A tyrosine on one helix of aspartate racemase from Bacteroidota offers a binder both an aromatic face to lean against and a hydroxyl for hydrogen bonding. It lies in the site addressed here by an 81-residue helical minibinder. All the structures and binding outcomes below come from a model, and none has been measured.

Target sequence: MQSKIKHIGILGGMGMSSTILMQKYLFEMHRHNYKSRPLPLVTYYIVDIKKVFEYQFAGQWKPYADYLSECIIKLEKSKCDFVSIAAVTPHIVYDSLCEKAKIPLLNIFANTAHEFEKKKIDSVLLLATSFTAKAGLFERNIKKSVKKVILPNKKDQEFLDSLIYRSLAVGEKKESYKNEISRLIGKYDCDGVVLGCTDLPLVFSQKDTSIPVIDTLRCHASATLRYSYRSE

Starting binder: GEEEKAEKEYKEFKKEMKKLMKEAMKELDKRLSSPDSKDNKEEREEEIEEAKMRLAEKFAEELAFMQLYVENQRKKAKKKS

This is the structural model for those sequences.
Amino acid sequence: MQSKIKHIGILGGMGMSSTILMQKYLFEMHRHNYKSRPLPLVTYYIVDIKKVFEYQFAGQWKPYADYLSECIIKLEKSKCDFVSIAAVTPHIVYDSLCEKAKIPLLNIFANTAHEFEKKKIDSVLLLATSFTAKAGLFERNIKKSVKKVILPNKKDQEFLDSLIYRSLAVGEKKESYKNEISRLIGKYDCDGVVLGCTDLPLVFSQKDTSIPVIDTLRCHASATLRYSYRSE
Amino acid sequence: GEEEKAEKEYKEFKKEMKKLMKEAMKELDKRLSSPDSKDNKEEREEEIEEAKMRLAEKFAEELAFMQLYVENQRKKAKKKS
Repeated sequence: MQSKIKHIGILGGMGMSSTILMQKYLFEMHRHNYKSRPLPLVTYYIVDIKKVFEYQFAGQWKPYADYLSECIIKLEKSKCDFVSIAAVTPHIVYDSLCEKAKIPLLNIFANTAHEFEKKKIDSVLLLATSFTAKAGLFERNIKKSVKKVILPNKKDQEFLDSLIYRSLAVGEKKESYKNEISRLIGKYDCDGVVLGCTDLPLVFSQKDTSIPVIDTLRCHASATLRYSYRSE
Repeated sequence: GEEEKAEKEYKEFKKEMKKLMKEAMKELDKRLSSPDSKDNKEEREEEIEEAKMRLAEKFAEELAFMQLYVENQRKKAKKKS
């Protein structure tokens, strides 16, 4: 007898772009790595995006966490066996969410750390926007799994910010962007590169460099499917 | 001290963010004003609206991390005082 496949709950909308990308990754990975297995049941709860944006803008983390906990309760009532949050930002309040949740909440940083171990990565260059990098959420959570987290210098970070925003505005993948990112990576002595922005996979991938490229949302999606098929 | 440094960095980042958003919005306005897309007007309008959504989502994410950064620096300043 096959063990029961766990029902996936996805908390999404923070943003919708990352939620759509998460679903794309789940579907691709099922097709490539699990096609002999049934596709798991997936229930999405898309938050009230305007409400979430307002809490984030005001820095009101308590109401933010309370609201997300309410959304997780709805996924519990929909018979989800666990929850994956399809964005990095809500992990600011991950501990608060775990205190109220009655089913497991997967952690995107723990899932990324699993990949560091598999690929024997000791030092990483973090590619993210200035505020994402400076806030320290990535660094604090992943440095327990790697010996060193490297941040780009000021000029490289300004270039990266500009590239990310211009890429979002035009919606184009430009060949020059992958070359410029590769050149930037070459300035740093690192075992791997973390894509801390869901928009970077659109213009830069493993094919563009010889060192491991770690896409945090892809790591999270992989762990989500793995957990769904895992026996208790 | 550390609090004054954090507030100065906060102001600098806020200014940089506004500049990046202005540049992105100018790029969208150029695409919106293009006359050569008459045959594909509906598709172009959808693409531009999707780009506006992506930019708004990214801006909201950046604001969240900016607030987290400032809070962390204020906590460090209080511990040292």

That tyrosine is the target's Y165. The binder's first helix runs past it and F131, while the second stretches across the site from L168 to F57 and I92. Each variant is compared with the parent sequence, the best design up to that point.

Problem: What happens with L20->W in the binder's first helix, plus A51->V and L63->P in the second?

Solution: Predicted affinity falls. W20 keeps leucine's contacts with the target's D161, S162 and Y165 and adds R166, V51 reaches V170, and P63 still touches F57. However, binder R54 loses its hydrogen bond to the L168 backbone. Proline tends to disrupt helices and is a plausible culprit, but the changes are not tested separately.

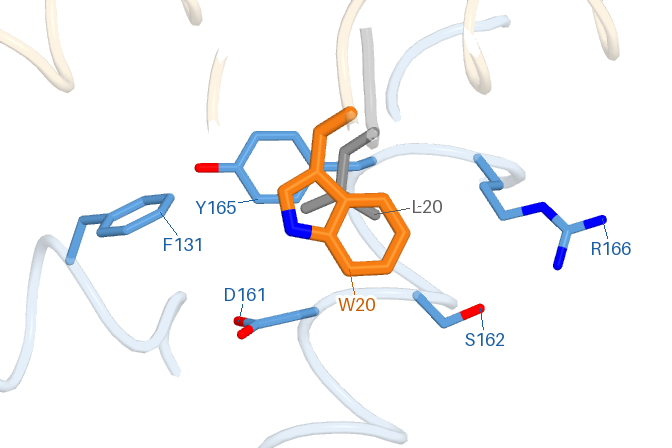
L20->W near target D161, S162, Y165 and R166, with the old side chain gray, the new one orange and target residues blue. These views use one predicted model apiece and draw its polar contacts as dashes; some don't hold up in repeat predictions, and the text doesn't count them.

Problem: How does Y69->L, late in the second helix, fare?

Solution: Computed binding goes down. Tyrosine rests against the target's K134 and A135, which the shorter leucine only grazes, so the ring probably supplies useful coverage. Farther away, binder E57 loses hydrogen bonds to the M16 backbone and to S17.

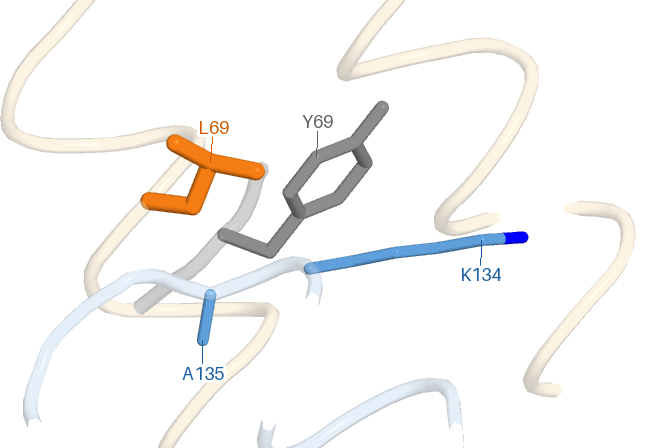
Y69->L beside target K134 and A135.

Problem: What does E57->Y do in the middle of the second helix?

Solution: The variant is less likely to bind, by the model. Glutamate hydrogen-bonds to the backbone of target M16 and S17 and to the serine side chain. Tyrosine touches G15, I49 and F53 but gives up those bonds. A carboxylate suits the exposed backbone amides near the start of a helix, and ring contacts seem a poor substitute.

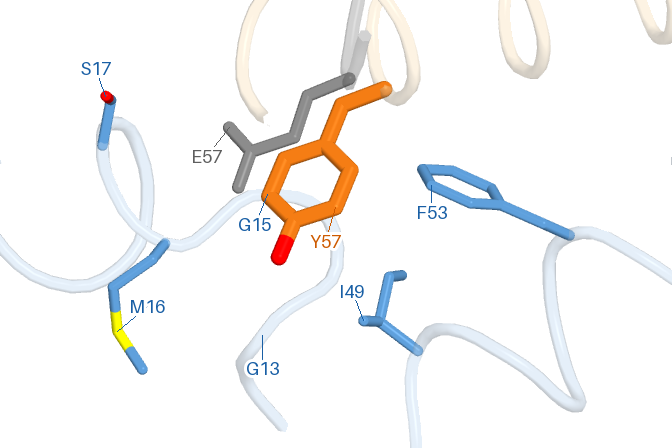
E57->Y among target G15, M16, S17, I49 and F53.

Problem: What follows from L68->Y in the second helix?

Solution: Predicted affinity rises, and the change is carried forward. Leucine lies against target I92 and A135. Tyrosine keeps I92, trades A135 for L137 and hydrogen-bonds to R140. It probably suits this spot because its ring covers nonpolar surface while its hydroxyl reaches a polar partner.

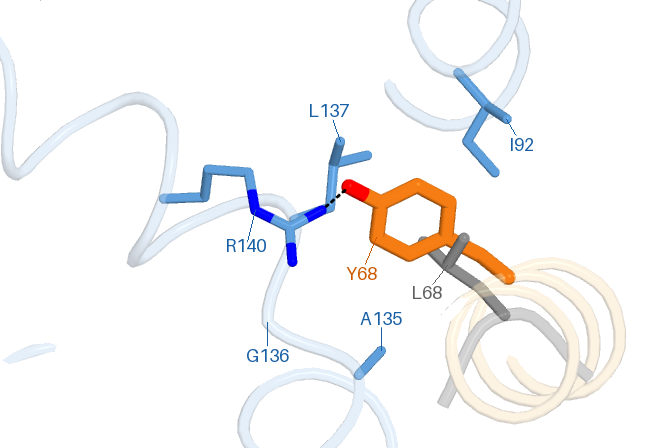
L68->Y with target I92, A135, L137 and R140.

Problem: What comes of Q67->N next door?

Solution: Computed binding goes up, so N67 joins the parent sequence. Glutamine hydrogen-bonds to the backbone of target F57 and touches W61. Asparagine bonds to the backbone of both Q56 and F57 and sits against G59. The shorter amide may be better placed for this helix end.

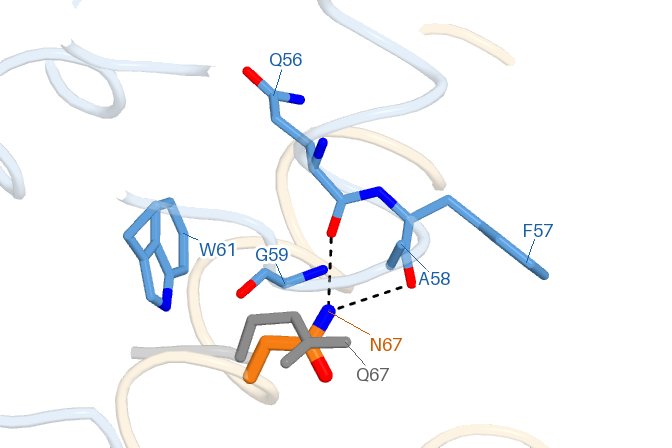
Q67->N near target Q56, F57, G59 and W61.

Problem: How do F13->L and R31->E in the first helix combine with E62->D in the second?

Solution: By the model, this variant is more likely to bind, and all three changes are kept. L13 retains the contacts with target F131 and K134. D62 preserves the hydrogen bonds to T129, T132 and Y165. Position 31 gives up V170 and a salt bridge to E172, leaving no lasting contact, while binder E27 gains a hydrogen bond to Y177 and E47 a salt bridge to K173. No single change can be credited.

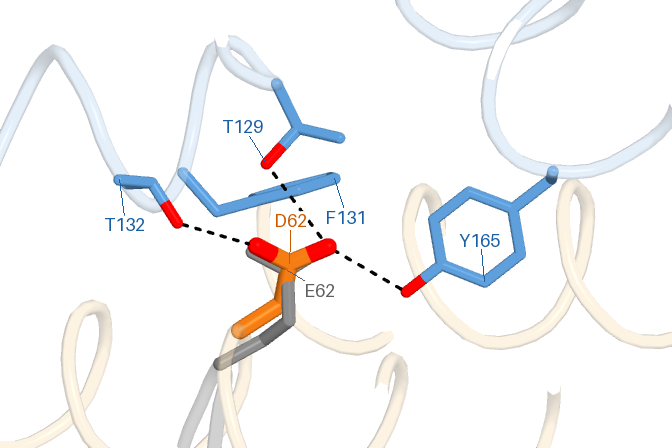
E62->D among target T129, F131, T132 and Y165.

Problem: What is the effect of R54->L, A64->G and Y69->L, all in the second helix?

Solution: Predicted affinity drops. Leucine cannot make arginine's side-chain hydrogen bond to the target's L168 backbone, and only brushes L168 and L202. Glycine loosens the contact with Q56 and may weaken the helix. L69 does reach K134 and A135 here, though that change was unfavorable alone in an earlier parent sequence. Any of the three could contribute.

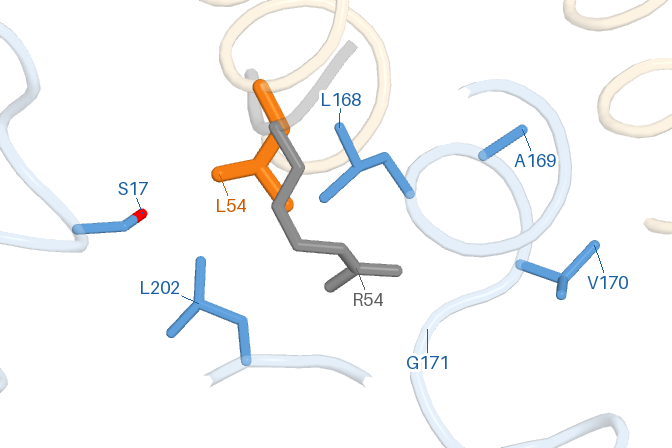
R54->L near target S17, L168 and L202.

Problem: Where do F59->V, L63->M and F65->Y take the second helix?

Solution: Computed binding holds about level, and the parent sequence stays. Position 59 exchanges a faint contact with target Y165 for one with F57. M63 meets F57 as leucine does, and Y65 keeps phenylalanine's neighbors. Similar nonpolar coverage may explain the similar result.

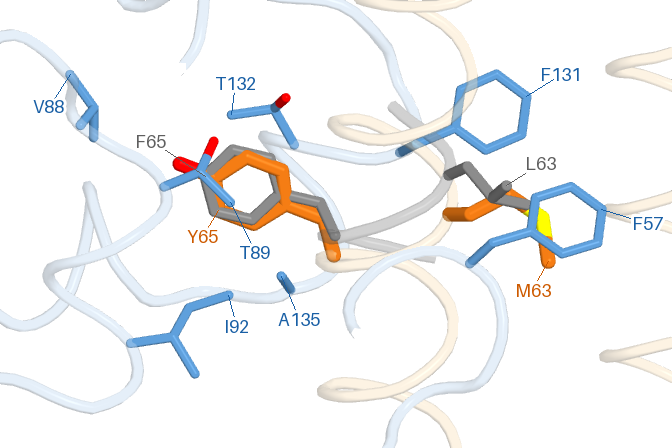
F65->Y and L63->M with target F57, T89, I92, T132 and A135.

Problem: What does A24->F bring to the first helix?

Solution: Predicted affinity falls steeply. Alanine sits against target Y165. Phenylalanine touches R166 as well, but binder E16 and L20 lose F131, and L20 also loses D161. The ring probably pushes the helix out of its close fit.

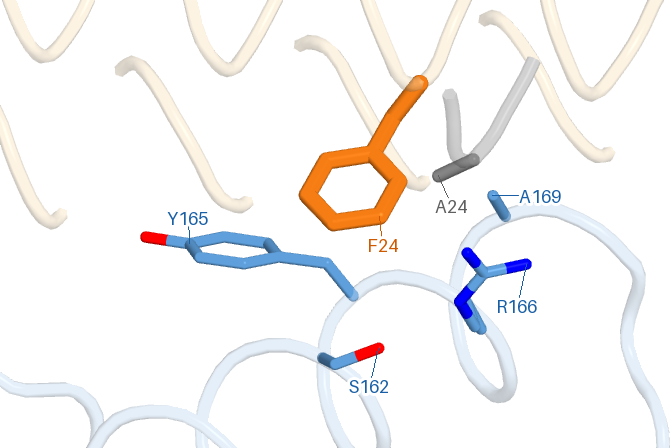
A24->F beside target Y165 and R166.

Problem: How about M17->L in the first helix, with I48->L and A56->L in the second?

Solution: The variant is about as likely to bind, by the model, and is not adopted. Position 17 touches target F131 either way, and position 48 has no stable target contact with either side chain. L56 newly reaches F53, while binder E61 loses T89 and C197, with no evident net benefit.

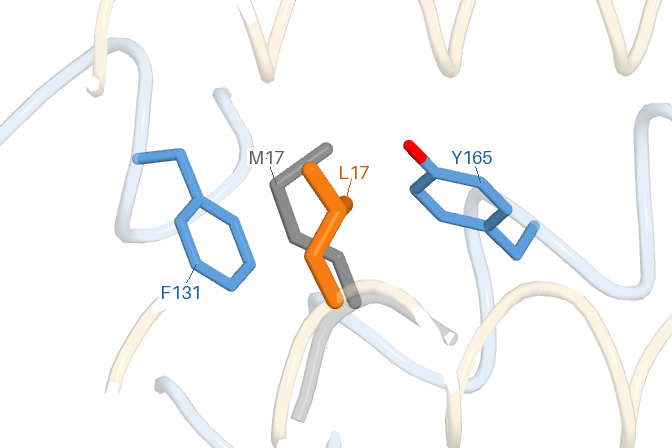
M17->L near target F131 and Y165.

Problem: What results from E31->L in the first helix, with K58->F and D62->P in the second?

Solution: Computed binding goes down sharply, and the binder shifts on the target. L31 gains V170, and F58 adds I164 to lysine's contacts. P62 still touches F131 but forfeits the hydrogen bonds to T129, T132 and Y165. Losing these and putting proline in a helix is a likely cause, although the other changes may share the blame.

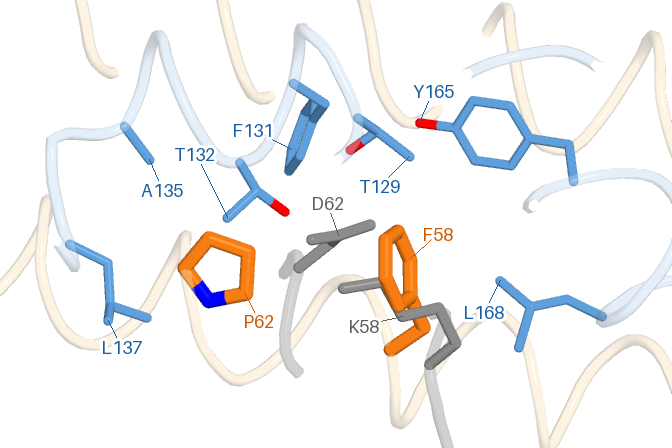
K58->F and D62->P among target T129, F131, T132, Y165 and L168.

Problem: What does M17->L do on its own?

Solution: Predicted affinity is essentially unchanged, so methionine stays. Both side chains lie against target F131, whose ring appears content with either nonpolar partner.

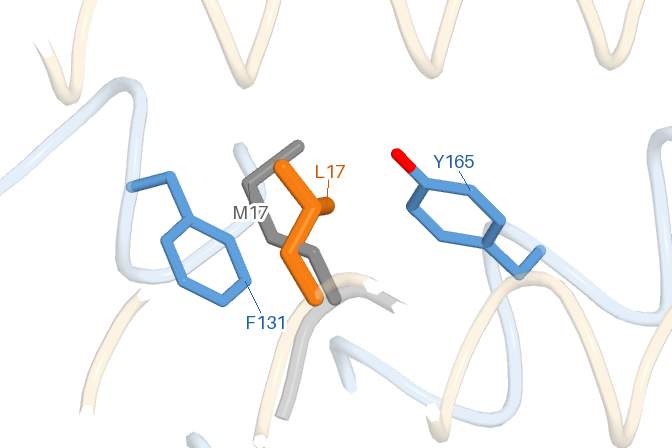
M17->L alone, beside target F131 and Y165.

Problem: How does the first helix take A24->Q?

Solution: The model finds this variant far less likely to bind. Glutamine touches target R166 instead of Y165, and binder E27 loses R166, V170 and its hydrogen bond to Y177. Since polar and aromatic replacements both do badly, size is the likely problem.

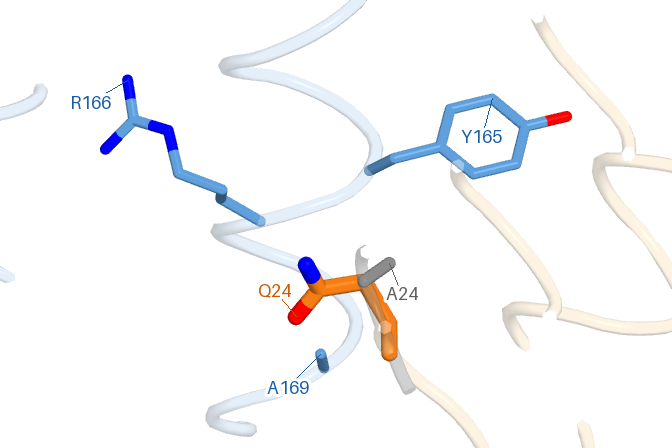
A24->Q near target Y165, R166 and A169.

Problem: What happens with A60->S in the second helix?

Solution: Computed binding hardly moves, and alanine is retained. Serine keeps the contact with target F53 and adds hydrogen bonding to Q56, while binder E61 loses T89 and C197. The new bonding may only repay the cost of taking a hydroxyl out of water.

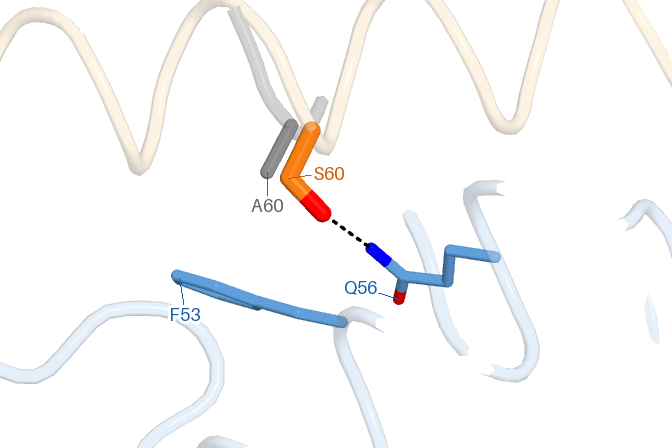
A60->S with target F53 and Q56.

Problem: What does F65->Y do by itself?

Solution: Predicted affinity stays about the same, and phenylalanine remains. Either ring nestles among target T89, I92, T132, A135 and L137. The hydroxyl finds no hydrogen-bond partner on the target and seems merely tolerated.

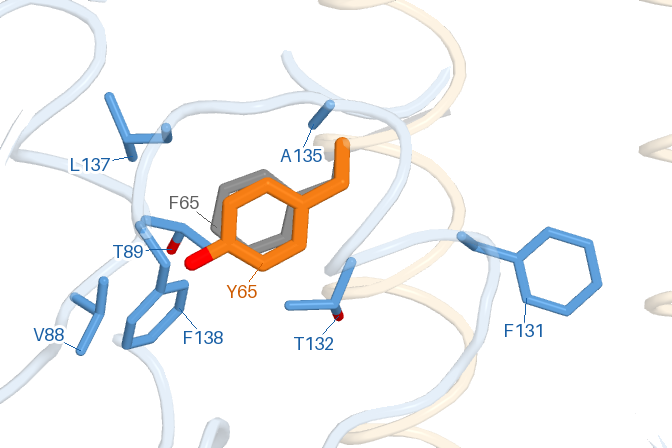
F65->Y among target T89, T132, A135 and L137.

The best design carries F13->L, R31->E, E62->D, Q67->N and L68->Y. The model is confident in its interface and rates it far more likely to bind than the starting binder.

Final binder: GEEEKAEKEYKELKKEMKKLMKEAMKELDKELSSPDSKDNKEEREEEIEEAKMRLAEKFAEDLAFMNYYVENQRKKAKKKS

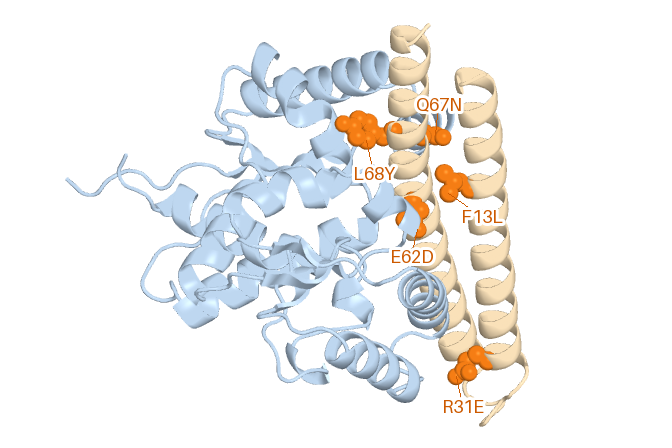
The final complex, with the target pale blue, the binder pale orange and side chains that differ from the start as orange spheres.

What does this target want? The predictions favor a second helix that combines polar anchors with aromatic cover. Changes made singly support glutamate at binder position 57 for target M16 and S17, asparagine at 67 for the Q56 and F57 backbone, tyrosine at 68 for I92 and R140, and tyrosine at 69 for K134 and A135. Either phenylalanine or tyrosine serves at 65. Less directly, the combined variants support arginine at 54 for the L168 backbone and a carboxylate at 62 for T129, T132 and Y165.

On the first helix, the predictions favor nonpolar side chains at 13 and 17 against F131, and a small alanine at 24 against Y165. They argue against enlarging position 24, trading hydrogen-bonding anchors for nonpolar bulk and, more tentatively, placing proline in the second helix.